A binder to this site on the bacterial zinc chelation protein SecC faced several kinds of chemistry at once: a helix mixing acidic and hydrophobic side chains, an isoleucine-rich strand, and a positively charged loop. The binder here was an antibody Fv. All structures were modelled, and every effect on binding came from a computed interface score rather than an experiment.

Target sequence: MGVAKLGTKRRPAVVRVRTEERAMEILDLCNEHGIQVIIGIEPDEQENISDVERILSKPAPAKAPPRVGRNDYCPCGSGKKYKKCCARLAPGA

Starting antibody: VH: QVQLVQSGAEVKKPGASVKVSCKAFGYDFTSYHLHWVRQAPGQGLEWVGWIRPKRGKTNYAQKFQGRVTMTRDTSISTAYMELSRLRSDDTAVYYCARLLFTGSSSNIWGQGTMVTVSS VL: DIQMTQSPSSVSASVGDRVTIACRASESIYKLLNWYQQRPGKAPQLLIYAISKLASGVPSRFSGSGSGTDFTLTINSLQPEDFATYYCQQNFDFPFTFGGGTKLEIK

Numbering runs sequentially along each chain, without an antibody numbering scheme. Antibody residues are marked heavy or light, and all others belong to the target. Each mutant was made from, and compared with, the incumbent, the best design up to that point.

## Heavy position 50

Heavy W50→Y replaced a CDR-H2 tryptophan that only grazed target N31. Predicted affinity was higher, and the mutant became the incumbent. The tyrosine hydrogen-bonded to N31, and light F94 gained packing against L27. A hydroxyl at the ring's tip probably suited the asparagine amide.

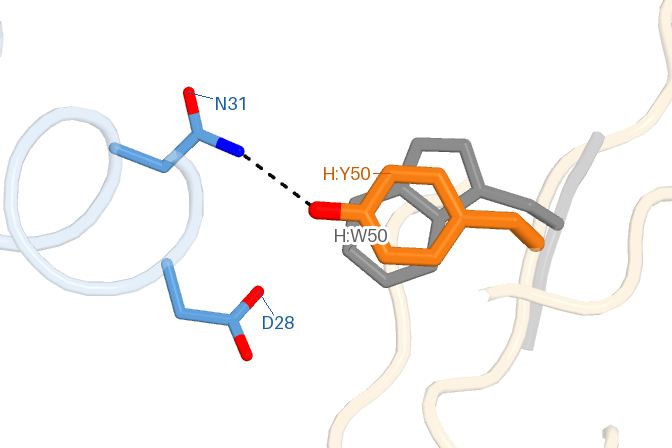
Heavy W50→Y near target D28 and N31, with the old side chain gray, the new one orange and target residues blue. In every panel, a dashed line is a polar contact in that particular model; the text counts only contacts that most of the models share.

## Heavy positions 33 and 106

In heavy H33→Y/S106→K, the histidine had packed against M24 and L27 and hydrogen-bonded to D28, while the serine had brushed E20. Predicted affinity was about the same, so the incumbent stayed. The tyrosine kept the histidine's contacts and added a hydrogen bond to N31, and the lysine remained marginal. A shift in pose may have offset the extra bond.

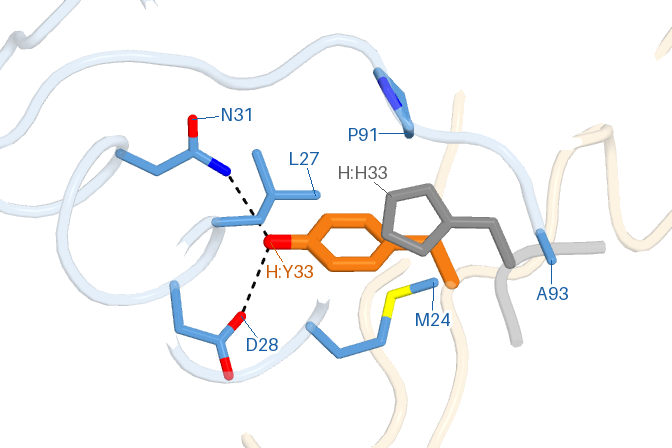
Heavy H33→Y with target residues including M24, L27, D28 and N31.

## Heavy position 55

Heavy R55→N removed a CDR-H2 arginine with no stable target partner. The score hardly moved, and the change was not kept. Asparagine found no partner either, suggesting that the position contributed little in this pose.

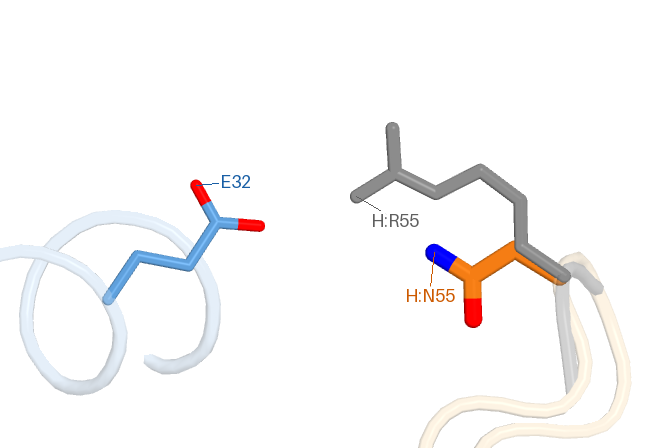
Heavy R55→N beside target E32.

## Light positions 27 and 94

Light E27→N/F94→H replaced a glutamate salt-bridged to K9 and a phenylalanine resting on target L27. The mutant was far inferior by the score. Neither new residue held a contact, and light F92 lost its packing against K9. Both the charge pair and the hydrophobic contact may have mattered, but their shares could not be separated.

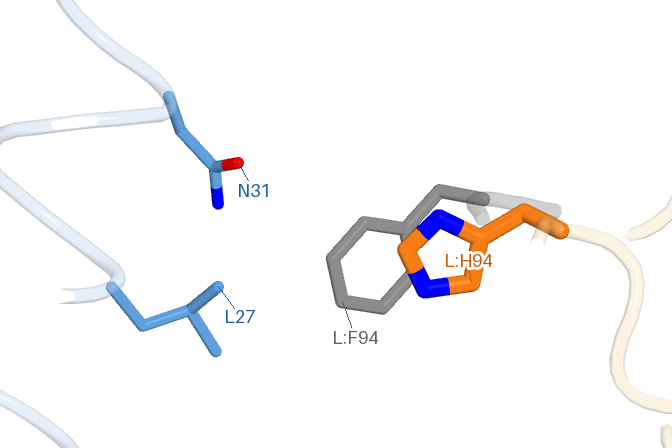
Light F94→H with target L27 and N31.

## Heavy position 57

Heavy K57→L exchanged a CDR-H2 lysine that formed a salt bridge with E32. Predicted affinity was essentially unchanged, and the lysine stayed. Leucine made no lasting contact, so the bridge was apparently worth little, as is common where water competes for charges.

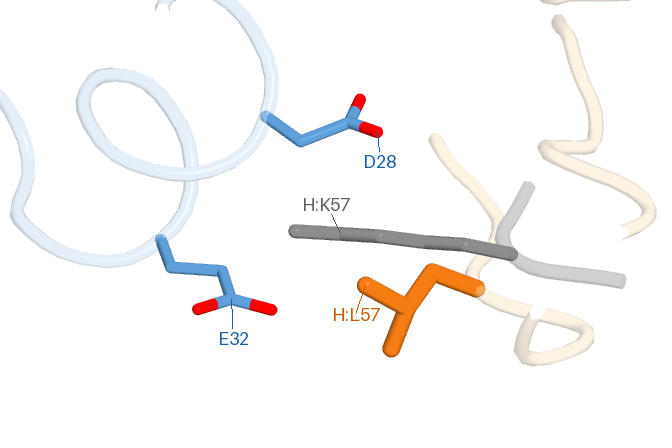
Heavy K57→L near target D28 and E32.

## Heavy position 33 alone

Heavy H33→M replaced the CDR-H1 histidine that touched M24, L27 and D28. This mutant scored about level with the incumbent and was set aside. Methionine preserved the packing on M24 and L27 without the hydrogen bond to D28, which therefore seemed dispensable.

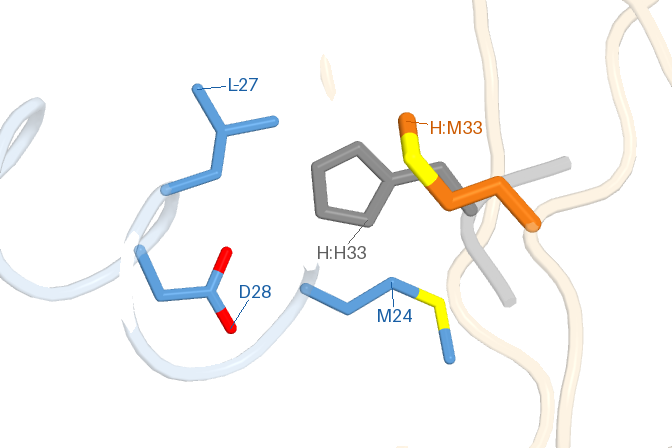
Heavy H33→M with target M24, L27 and D28.

## Light position 32

Light L32→V shortened a CDR-L1 leucine lying against I38 on the target's strand. Predicted affinity was lower. Valine still reached I38, but the pose shifted, perhaps because the shorter, β-branched side chain fitted only after the antibody moved.

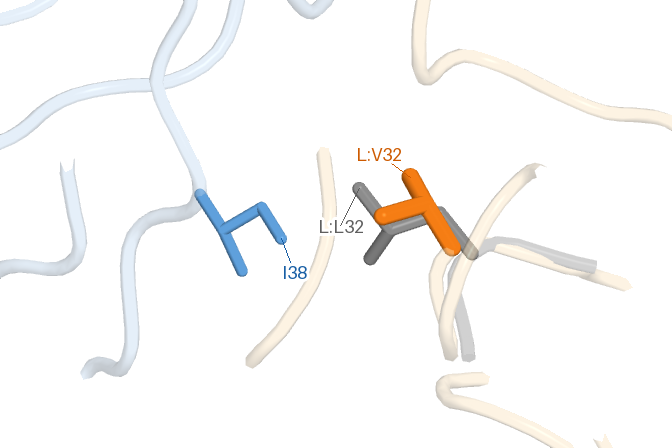
Light L32→V beside target I38.

## Light position 93

Light D93→Q neutralized a CDR-L3 aspartate that packed against K9 and Q36 and formed a salt bridge with K9. By the score, the mutant was inferior. Glutamine merely skimmed both residues, and light F92 also lost contact with K9. The likely cost was giving up these interactions with nothing in return.

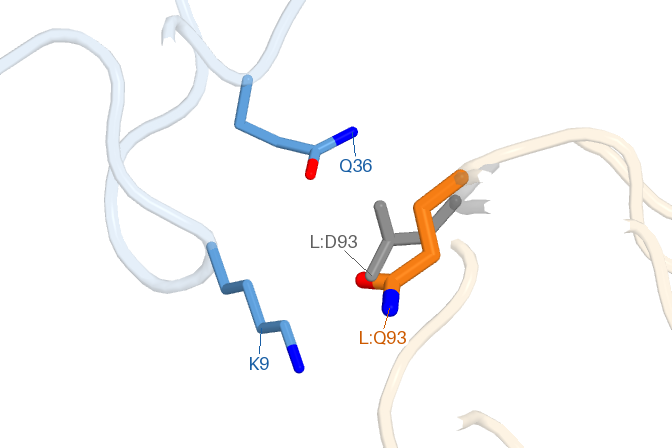
Light D93→Q with target K9 and Q36.

## Glutamine at heavy position 50

Heavy Y50→Q replaced the tyrosine hydrogen-bonded to N31. The result was lower predicted affinity. Glutamine did not engage the target steadily, and packing on E21, P12 and Q36 was lost elsewhere. Polarity alone seemed insufficient without the reach and bulk of an aromatic ring.

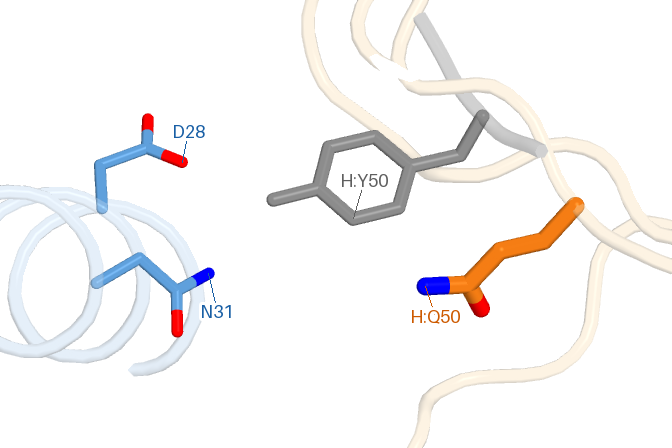
Heavy Y50→Q near target D28 and N31.

## Light positions 30 and 92

Light Y30→T/F92→T exchanged two rings that both lay against P12 and I38. The tyrosine had also hydrogen-bonded to the K9 backbone, and the phenylalanine had contacted K9 and Q36. Predicted affinity was far lower. The complex could not be modelled reliably, leaving no new contacts to interpret. Threonines were presumably too small to cover this patch, although neither change was tested alone.

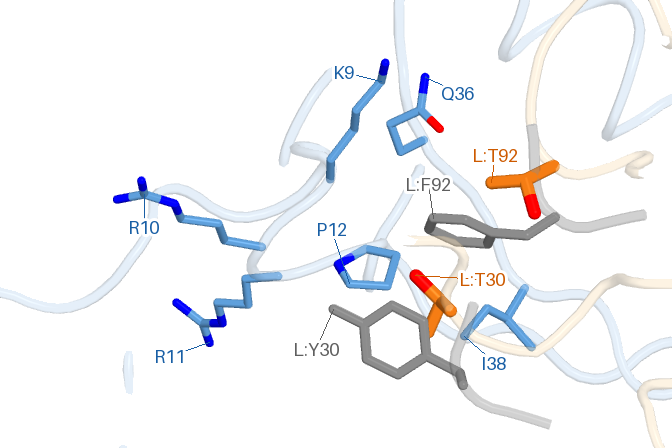
Light Y30→T/F92→T with target K9, R10, R11, P12, Q36 and I38.

## Heavy position 103

Heavy G103→F put a ring on a CDR-H3 glycine that had only fleeting contact with I39. The mutant proved inferior by the score. Phenylalanine gained packing against I38, so the contacts did not explain the result. The loop may have needed glycine's small size or backbone freedom.

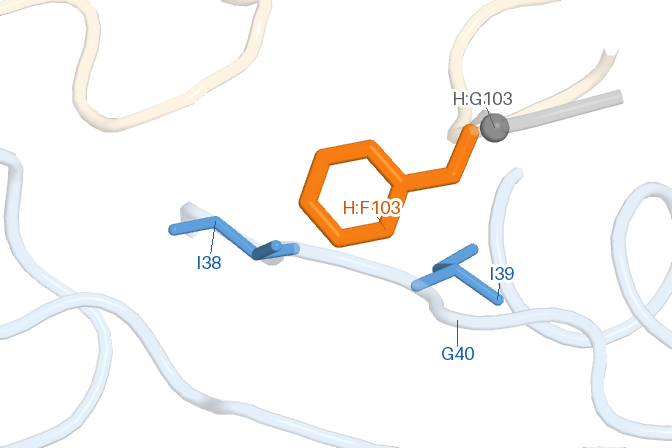
Heavy G103→F beside target I38, I39 and G40.

## Light positions 31 and 93

Light K31→F/D93→S replaced a CDR-L1 lysine without a steady partner and the aspartate that engaged K9 and Q36. Predicted affinity was higher, and both changes entered the incumbent. Phenylalanine packed against I38, while serine gave up the K9 salt bridge and hydrogen-bonded to Q36. Heavy Y50 also gained a hydrogen bond to D28. Together these contacts plausibly outweighed the lost charge pair.

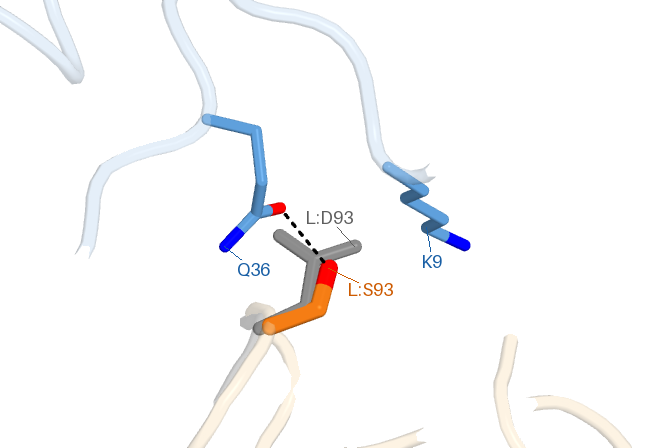
Light D93→S with target K9 and Q36, the old binder overlaid on the new pose.

## Heavy position 100

Heavy L100→P altered a CDR-H3 residue that had no persistent contact with the target. Superior by the score, this mutant became the incumbent. Proline made no steady contact either, though heavy S106 gained a hydrogen bond to E20 and light Y30 lost one to the R10 backbone. The benefit was probably indirect, with proline restricting the loop to a useful shape.

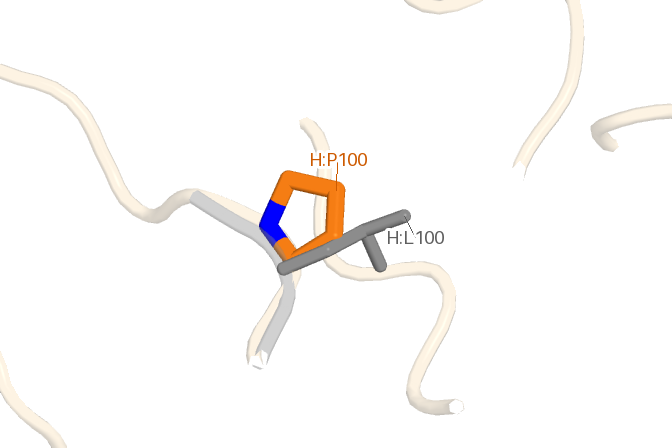
Heavy L100→P, with no target residue near enough to be drawn.

## Heavy positions 55 and 102

Heavy R55→N/T102→M replaced an arginine now grazing E32 and a CDR-H3 threonine that packed against I39 and hydrogen-bonded to its backbone. The pair gave higher predicted affinity and was carried forward. Asparagine hydrogen-bonded to D28, and methionine traded the backbone bond for packing across I38 and I39. Heavy R52 gained a salt bridge with E21, while heavy H33 released L27 and D28. Since heavy R55→N alone had been neutral, methionine was the likelier contributor, though that test used an earlier incumbent.

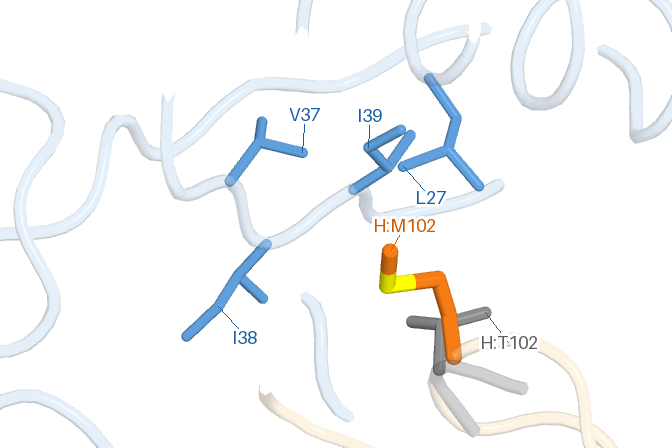
Heavy T102→M with target L27, V37, I38 and I39, the old binder overlaid on the new pose.

## Heavy position 102 and light position 31

Heavy M102→S/light F31→E made two hydrophobic residues polar. The methionine had covered I38 and I39, and the phenylalanine by now touched I38, P75, C76 and C86. Predicted affinity came out lower. Serine packed against I39 and bonded to its backbone, but glutamate held no contact. A charge probably suited that nonpolar patch poorly, although either change could have carried the cost.

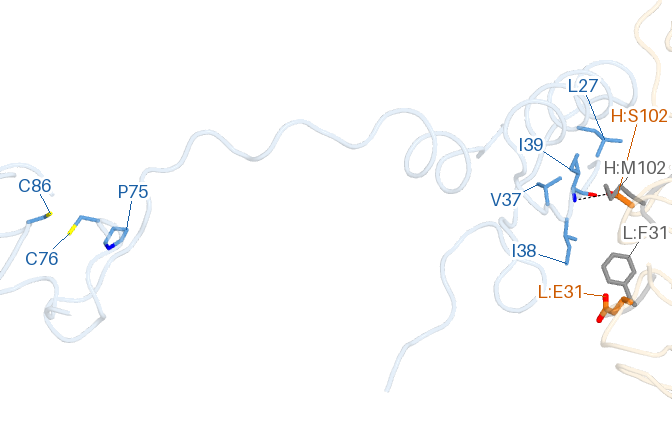
Heavy M102→S/light F31→E with target residues including I38, I39, P75, C76 and C86.

## Heavy position 102 alone

Heavy M102→W enlarged the side chain spanning I38 and I39. The score ranked it inferior to the incumbent. Tryptophan lay against L27 and I39 instead, while heavy F101 lost M24 and heavy K57 lost D28 and E32. The rigid ring may have disturbed a fit that flexible methionine allowed.

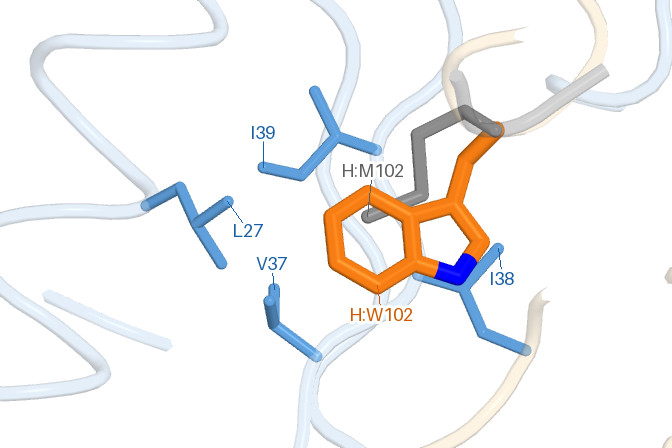
Heavy M102→W near target L27, V37, I38 and I39.

## Light position 92

Light F92→R replaced the CDR-L3 residue whose ring met K9, P12, Q36 and I38 and whose backbone hydrogen-bonded to Q36. Predicted affinity was much lower. Arginine retained only I38, the pose moved, and heavy-chain hydrogen bonds to D28 and N31 disappeared. Losing the ring likely unseated the antibody, and positive charge near K9 may have added repulsion.

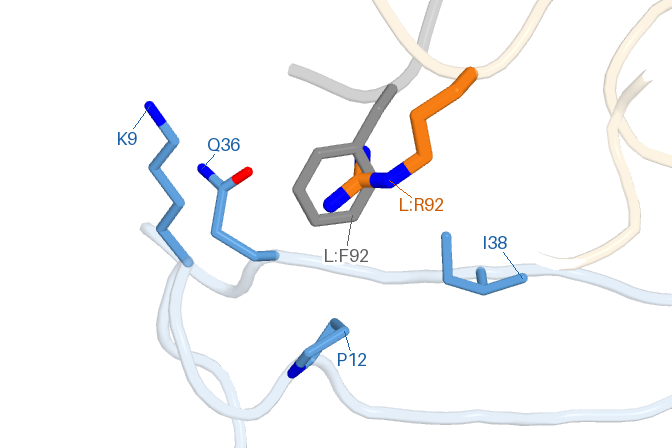
Light F92→R with target K9, P12, Q36 and I38.

## Tryptophan at heavy position 50

Heavy Y50→W restored the starting residue in place of the tyrosine bonded to N31. The two designs were comparable by the score, and tyrosine stayed. Tryptophan packed against L27, which light F94 ceased to touch. Tyrosine's earlier advantage thus appeared to depend on the surrounding interface.

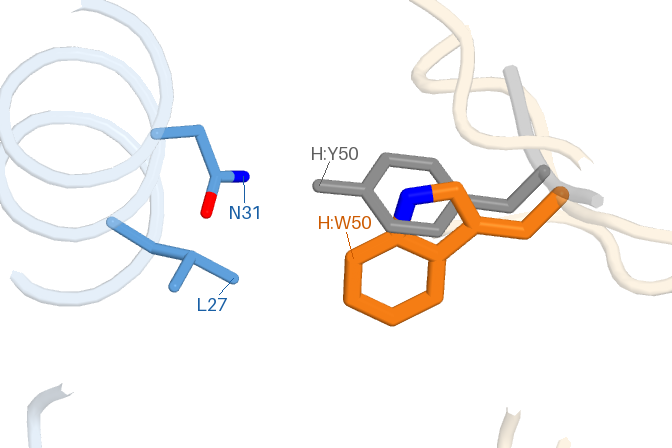
Heavy Y50→W beside target L27 and N31.

## What the predictions favored

The best design combined heavy W50→Y/R55→N/L100→P/T102→M with light K31→F/D93→S. Its predicted affinity was far higher than that of the start, and its interface was modelled with confidence.

Final antibody: VH: QVQLVQSGAEVKKPGASVKVSCKAFGYDFTSYHLHWVRQAPGQGLEWVGYIRPKNGKTNYAQKFQGRVTMTRDTSISTAYMELSRLRSDDTAVYYCARLPFMGSSSNIWGQGTMVTVSS VL: DIQMTQSPSSVSASVGDRVTIACRASESIYFLLNWYQQRPGKAPQLLIYAISKLASGVPSRFSGSGSGTDFTLTINSLQPEDFATYYCQQNFSFPFTFGGGTKLEIK

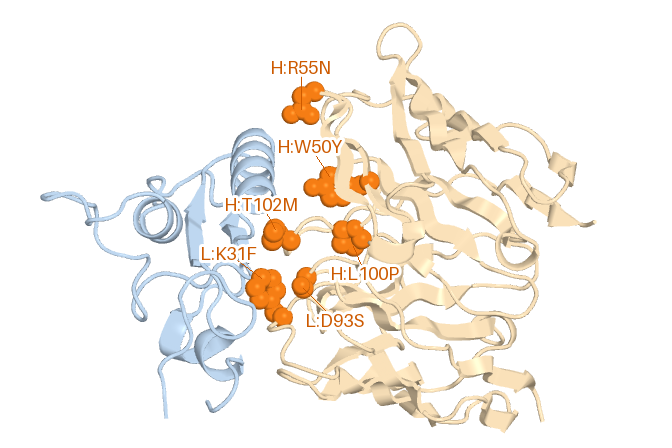
The final complex, with the target pale blue, the antibody pale orange and side chains that differ from the start as orange spheres.

The predictions favored aromatic cover around target P12 and I38, supplied by light Y30 and light F92, with light F31 extending toward P75, C76 and C86. Heavy F101, never varied, and light F94 covered the helix's hydrophobic face. Along the strand, flexible methionine was preferred to tryptophan at heavy 102, in a loop that benefited from proline at heavy 100.

Polar partners surrounded this core. Light E27 paired with K9, light S93 with Q36, and heavy R52, K54 and N55 with the helix's acids. Heavy 50 did best with an aromatic ring, whereas heavy 33, 55 and 57 tolerated the substitutions tried. The predictions argued against making the light-chain aromatics small or charged, shortening light L32, adding a bulky ring at heavy 102 or 103, and surrendering a K9 salt bridge without compensating contacts.